The target is a Roadblock/LAMTOR2 domain-containing protein from Zetaproteobacteria. Its site combines largely hydrophobic strands with neighbouring helices and glycine-rich loops, and its partner here is a 79-residue minibinder. Every structure and binding effect described is a computational prediction, not a measurement.

Target sequence: MLKDKLERLRQQHGMECIIIINGEGMLICQVGNAPEGDEFALYSPMVMETTRRMAQCGGFGEPICNGVILHEGRILITHETAIGENVIYTALLCRNKVPGGLLALLNTITSYLQEEL

Starting binder sequence: GTIIFILIRPGPNSIEKAKKRRDEVLAELPEEDRPEAKEFMSQVIESLENDIEARKKNGDNKGYALSFAIKPSELPKAQ

Backbone model:
């Protein structure tokens, strides 16, 4: 099941939370406990749209993820991908450390989403 | 808190450009925010370096471009 696979990834990388949101801002799945984490994840579509607009204005190319430094060493990483015809967002809430091999992690999550959604 | 946008796309590896961009972004931040922001951006760079190195060990030489941006409304002198 998707939740079991995500929980194993969360524990492997020491993340506080992994949250999966659809294009309408609705929660699909969450593993881990994070105060206010689900509220942050609800803004994932807005966060990625803002990221795209900044990249266009600055000529930086097409971004695939965003990172935000929060208070007390927490880091929120937001990733956008397409699963079939649906846009799906992945929010990673981390403390004090960005996961090693971030792109590989996001690709693995995408693979799980493709299998289970 | 400080909002730092990660910009990643397929393309030639850009680790050295990303380090230069990190330093440019740091110079635009208030001094009190610089230590935390530097650690964040440096960890993102290190994570991408690890991804690239692991892919090379498996014979995959595809690359990624990485850069950083700050939300202009939160900067005193964004250009």
């Amino acid at each position: 099941m998707l939740k079991d696979k995500l929980e194993r990834l969360r524990q492997q990388h020491g993340m506080e939370c992994i949250i999966i949101i659809n294009g309408e801002g609705m929660l699909i799945c969450q593993v881990g406990n994070a105060p206010e984490g689900d509220e942050f994840a609800l803004y994932s579509p807005m966060v990625m749209e803002t990221t795209r607009r900044m990249a266009q204005c600055g000529g930086f190319g097409e971004p695939i993820c965003n990172g935000v430094i929060l208070h007390e060493g927490r880091i929120l990483i937001t990733h956008e991908t397409a699963i079939g015809e649906n846009v799906i967002y992945t929010a990673l809430l981390c403390r004090n450390k960005v996961p090693g091999g971030l792109l590989a992690l996001l690709n693995t999550i995408t693979s799980y989403l493709q299998e289970e959604l | 808190g400080t909002i730092i946008f990660i910009l990643i796309r397929p393309g030639p590896n850009s680790i050295e450009k990303a380090k230069k961009r990190r330093d440019e972004v740091l110079a635009e931040l208030p001094e009190e925010d610089r230590p935390e922001a530097k650690e964040f951006m440096s960890q993102v760079i290190e994570s991408l370096e690890n991804d690239i190195e692991a892919r090379k060990k498996n014979g995959d030489n595809k690359g990624y471009a990485l850069s950083f941006a700050i939300k202009p409304s939160e900067l005193p002198k964004a250009q």

Each variant is compared with the working design, the best binder up to that point.

## Variant 1: R9Y

The short version for R9Y: likely worse binding. Arg9, on the binder's first strand, only grazes target Phe60, Gly61 and Glu62. With tyrosine the binder cannot be placed reliably, which such light contacts do not explain.

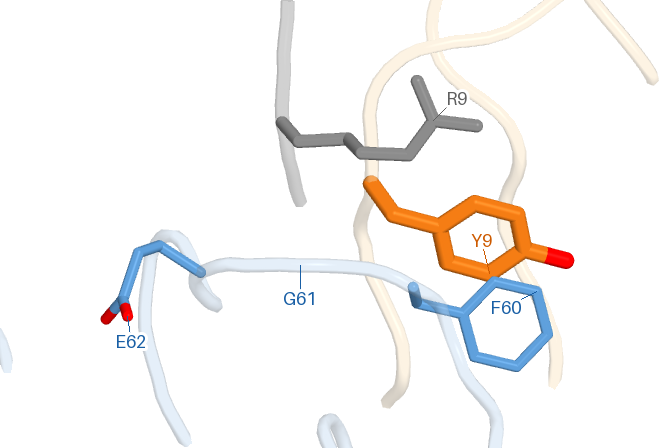
R9Y, with the old side chain gray, the new one orange, and target Phe60, Gly61 and Glu62 blue. Throughout, dashed lines are the polar contacts of just the one model drawn; the discussion ignores those that don't recur across predictions.

## Variant 2: F5N+R9N

Once F5N+R9N is introduced, the predicted interaction weakens. Binder Phe5 lies against target Thr50 and Met54, a patch that polar asparagine may suit poorly. The new pose is uncertain, however, and neither substitution can be blamed alone.

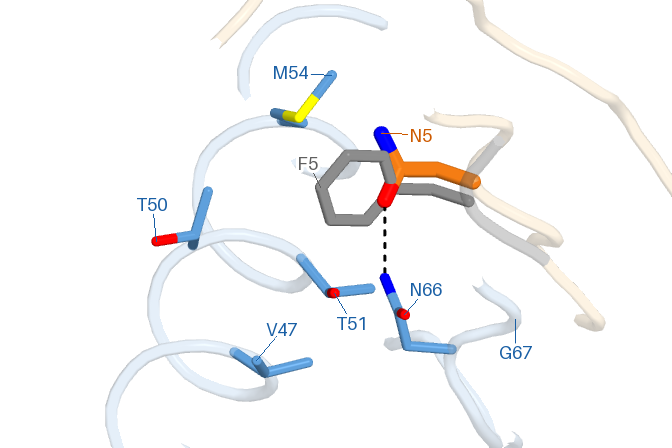
F5N near target Thr50, Thr51 and Met54.

## Variant 3: R9L

Following R9L, the binder is expected to bind more weakly. Leucine removes the charge beside target Glu62, perhaps losing a loose electrostatic attraction, but there is no dependable pose to confirm this.

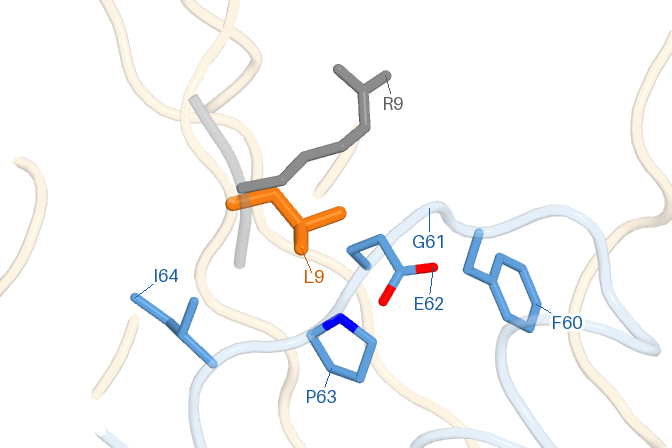
R9L overlaid on the earlier pose, near target Phe60, Glu62 and Ile64.

## Variant 4: Q43M+F68Y

For Q43M+F68Y, binding is likely worse. Gln43, on the binder's second helix, hydrogen-bonds to the backbone of target Val98, which methionine's side chain cannot reproduce. Binder Phe68 has no consistent target contact. The new complex is ill-defined, and the two effects cannot be separated.

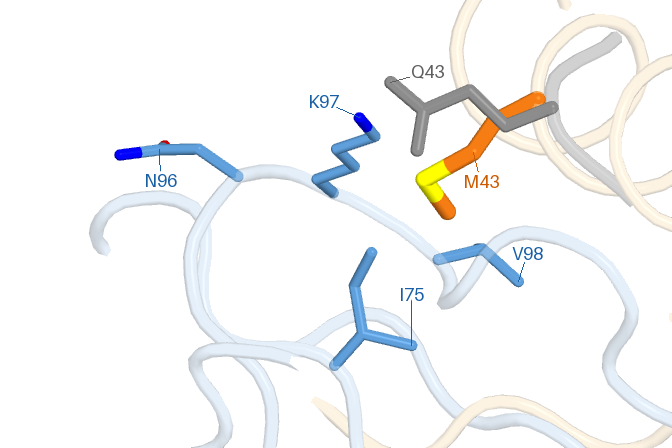
Q43M overlaid on the earlier pose, near target Asn96 and Val98.

## Variant 5: D51I

With D51I in place, the modelled interaction weakens. Binder Asp51 hydrogen-bonds to the backbone of target Leu102, Leu103 and Ala104, as a carboxylate often does at the start of a helix. Isoleucine cannot accept those bonds, which may be why no clear pose emerges.

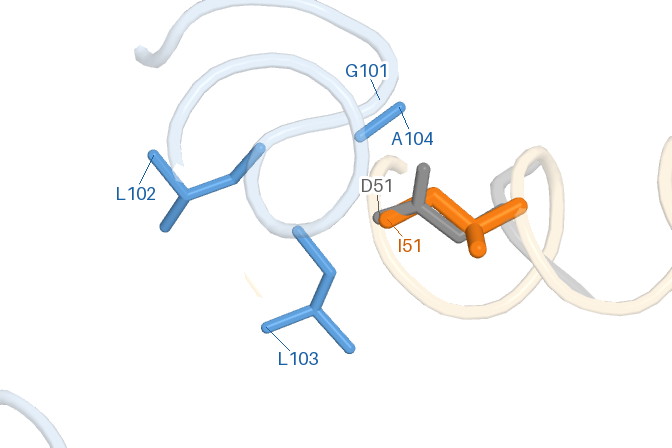
D51I overlaid on the earlier pose, beside target Gly101 through Ala104.

## Variant 6: R9N+R21E

After R9N+R21E, predicted binding is weaker. Binder Arg9 skims the target's Phe60 loop, while Arg21, on the first helix, makes no lasting contact. Both lose their positive charge, but the placement is uncertain and the cause unresolved. The starting binder remains the working design.

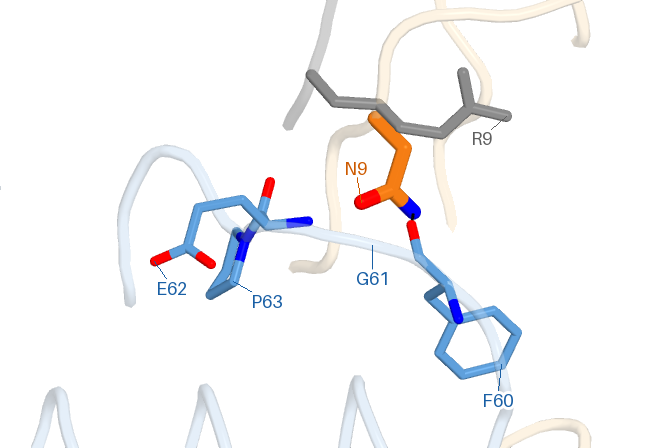
R9N beside target Phe60 through Pro63.

## Variant 7: I6F

In short, I6F is predicted to give far better binding. Binder Ile6 rests on target Gly67; phenylalanine also reaches Asn66, and its backbone hydrogen-bonds to Gly67. The larger side chain plausibly seats the two strands together better.

The pose shifts: binder Ala78 gains contact with target Cys57, while binder Leu7 leaves target Phe60 and binder Ile8 loses its backbone bond to target Ile64. I6F is carried forward.

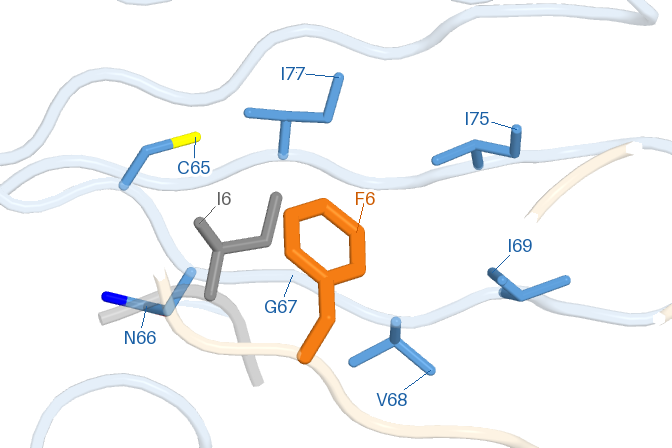
I6F among target Asn66, Gly67, Ile69, Ile75 and Ile77.

## Variant 8: I3P

Once I3P is introduced, the predicted interaction persists essentially unaltered. Ile3, in a binder loop, packs against target Val68, whereas proline only brushes Val68 and Ile69. That packing seems dispensable, and the working design stays as it is.

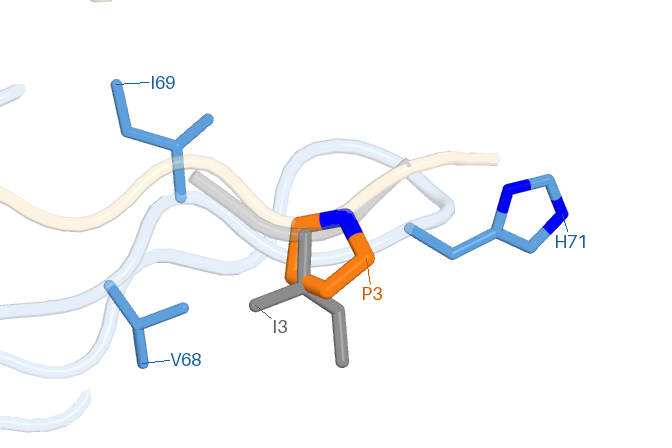
I3P near target Val68, Ile69 and His71.

## Variant 9: I3P+P72Y

Following I3P+P72Y, the binder is predicted to bind far more weakly. Binder Pro72 sits against target Arg53 in the working design, and the variant has no reliable pose. Since I3P alone is tolerated, suspicion falls on P72Y, which may crowd the contact or loosen its loop.

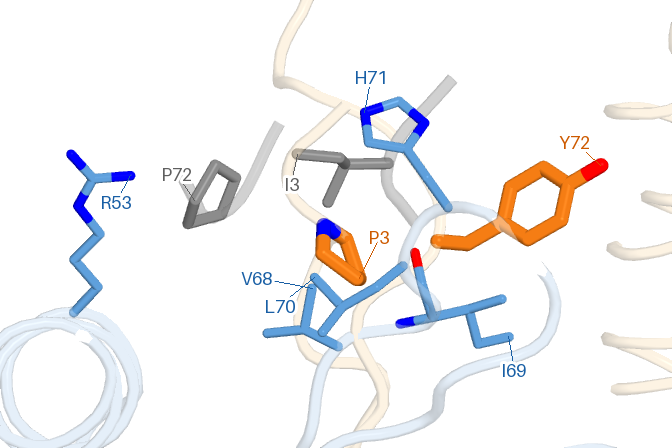
I3P+P72Y overlaid on the earlier pose, with target Arg53, Val68 and Ile69.

## Variant 10: F5Y

The short version for F5Y: likely no change. Tyrosine keeps the contact of binder Phe5 with target Val68 and adds Met46, without evident benefit. The variant is set aside.

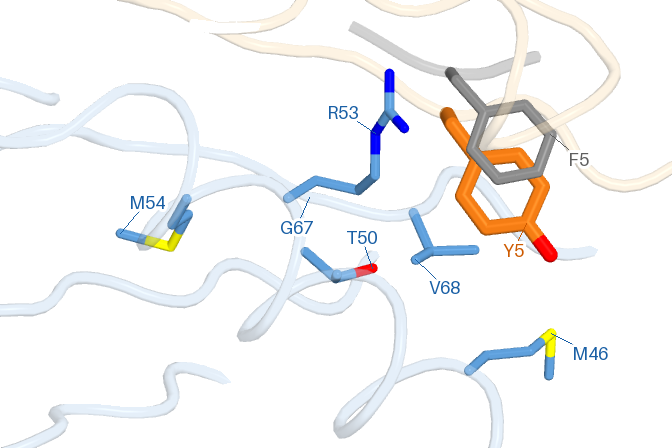
F5Y near target Met46, Met54 and Val68.

## Variant 11: F5L+N50T

With F5L+N50T, the modelled interaction stays about the same. Leucine keeps target Val68 and adds Met46, while threonine settles against target Gly101, which binder Asn50 only grazes. Binder Ile3 also reaches target Tyr43. More contact need not mean better predicted binding, and neither substitution is kept.

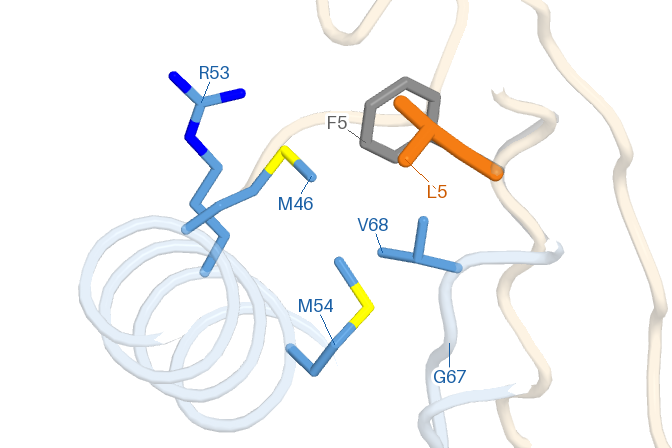
F5L near target Met46, Met54 and Val68.

## Variant 12: I3P+F5Y

After I3P+F5Y, the binder is expected to bind more strongly. Binder Tyr5 lies on target Val68 as phenylalanine does, and Pro3 touches it more lightly than isoleucine. These contacts do not explain why two individually neutral substitutions help together. Both join I6F in the working design.

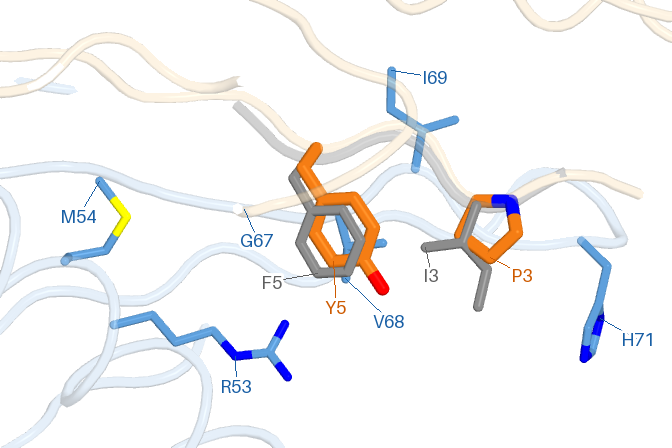
I3P+F5Y with target Met54, Val68 and Ile69.

## Variant 13: N50E

For N50E, binding is likely unchanged. Binder Asn50 skims target Gly100 and Gly101; glutamate hydrogen-bonds to the Gly101 backbone, and binder Ile8 gains packing against target Ile64. The new bond may merely replace one to water. N50E is not kept.

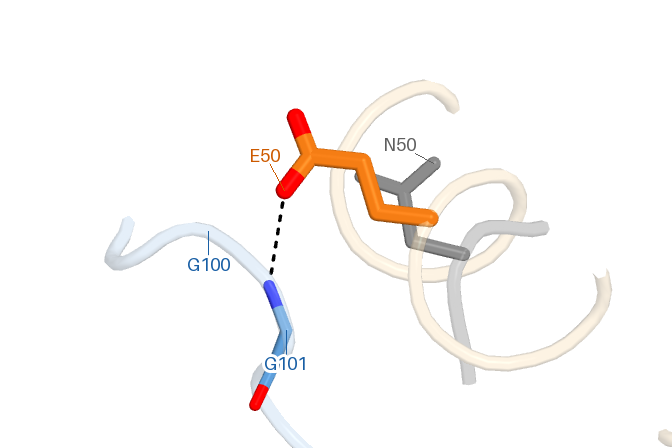
N50E beside target Gly100 and Gly101.

## Variant 14: D51N

Once D51N is introduced, the predicted interaction weakens sharply. Asparagine nearly matches aspartate in shape, yet no convincing pose remains. Together with D51I, this suggests that the backbone of target Leu102 through Ala104 needs a charged hydrogen-bond acceptor.

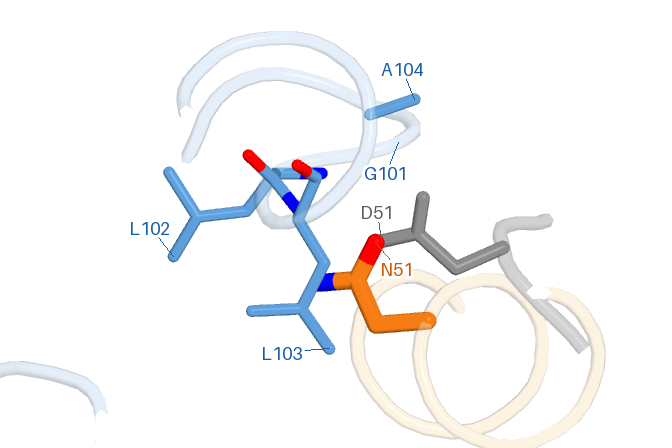
D51N beside target Gly101 through Ala104.

## Variant 15: M41F

Following M41F, computed binding is far weaker. Binder Met41, on the second helix, scarcely reaches target Ile69, so lost contact is a poor explanation. A rigid ring might disturb the binder's own packing, though the complex is too uncertain to tell.

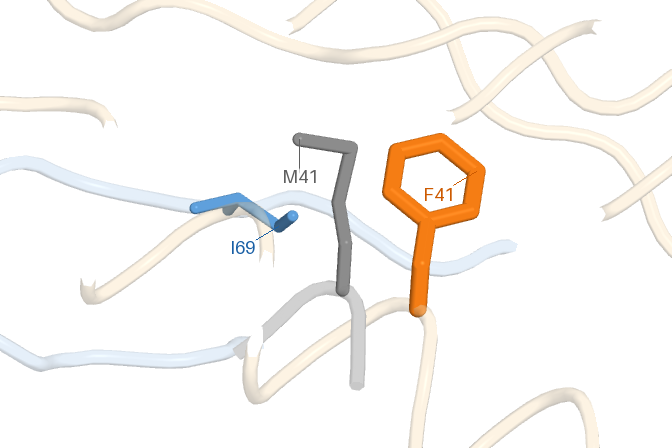
M41F near target Ile69.

## Variant 16: F40I

In short, F40I gives better predicted binding. Binder Phe40 contacts target Ile69, Gly73, Ile75 and Asn96, and isoleucine keeps all but Asn96. Binder Glu36 gains packing against target Gly73, and binder Gln43 bonds to the Asn96 backbone. The smaller side chain may let the helix fit more closely. F40I is carried forward.

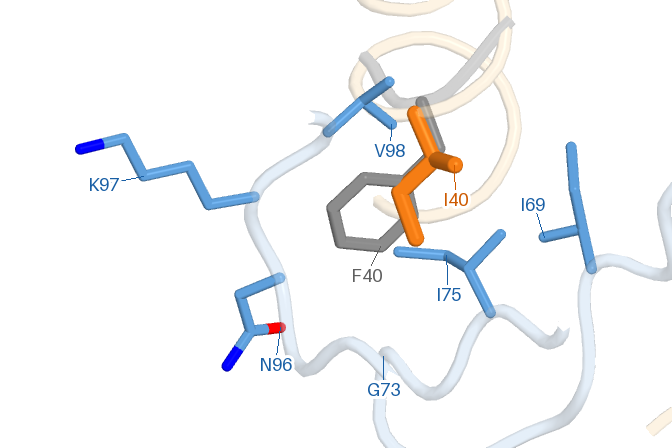
F40I among target Ile69, Gly73, Ile75 and Asn96.

## Variant 17: P3L

With P3L in place, the predicted interaction is much as before. Leucine turns proline's glancing contacts into packing against target Met46, Val68 and Leu70, and binder Lys62 gains a salt bridge to target Glu62. With no evident net gain, proline stays.

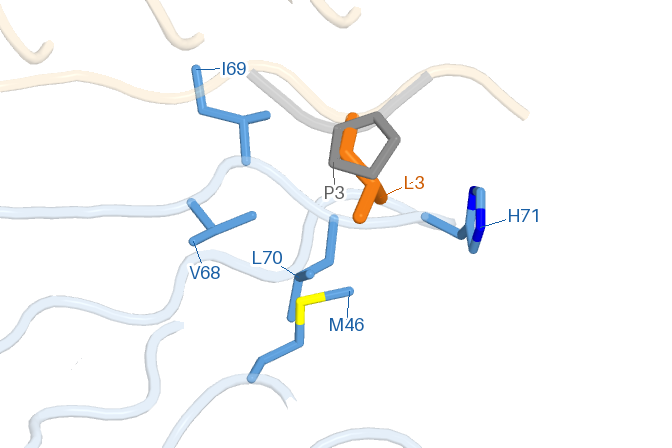
P3L near target Met46, Val68 and Leu70.

## Variant 18: E36L

After E36L, the binder is expected to bind far more weakly. Binder Glu36 lies against target Glu72 and Gly73 and hydrogen-bonds to the Gly73 backbone. Leucine cannot supply that bond, which may explain why the binder has no well-defined placement.

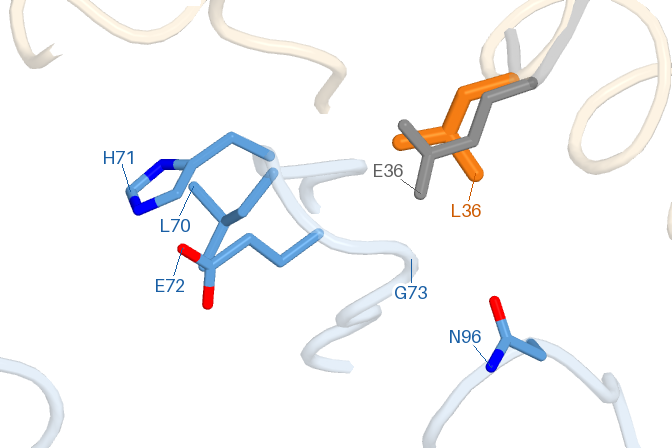
E36L overlaid on the earlier pose, near target Glu72 and Gly73.

## What this target wants

The best design is I3P+F5Y+I6F+F40I, with a confidently modelled interface and far better predicted binding than the start.

Final sequence: GTPIYFLIRPGPNSIEKAKKRRDEVLAELPEEDRPEAKEIMSQVIESLENDIEARKKNGDNKGYALSFAIKPSELPKAQ

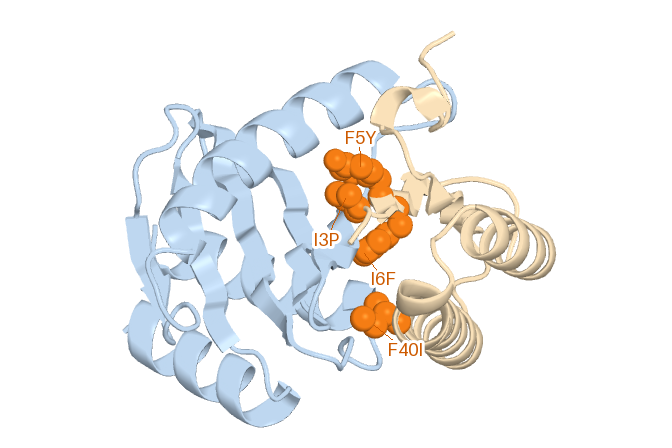
The final complex, with the target pale blue, the binder pale orange and the side chains of I3P+F5Y+I6F+F40I as orange spheres.

The predictions favor a binder strand that pairs, through Ile4, Phe6 and Ile8, with the target backbone from Ile64 to Ile69. Phenylalanine at position 6 brings the largest gain, and in the final complex it also contacts target Ile69, Ile75 and Ile77. Binder positions 3 and 5 tolerate several largely hydrophobic side chains, with proline and tyrosine favored as a pair.

On the binder's second helix, they favor a compact hydrophobic residue at 40, against target Ile69 and Ile75, and polar side chains that bond to target backbone: Glu36, Gln43, Ser47 and Asp51. The evidence is strongest for the carboxylates at 36 and 51; Ser47 is untested, and Gln43 changes only in a pair.

The models argue against removing either carboxylate, replacing binder Arg9, or putting phenylalanine at 41, and probably against tyrosine in place of binder Pro72.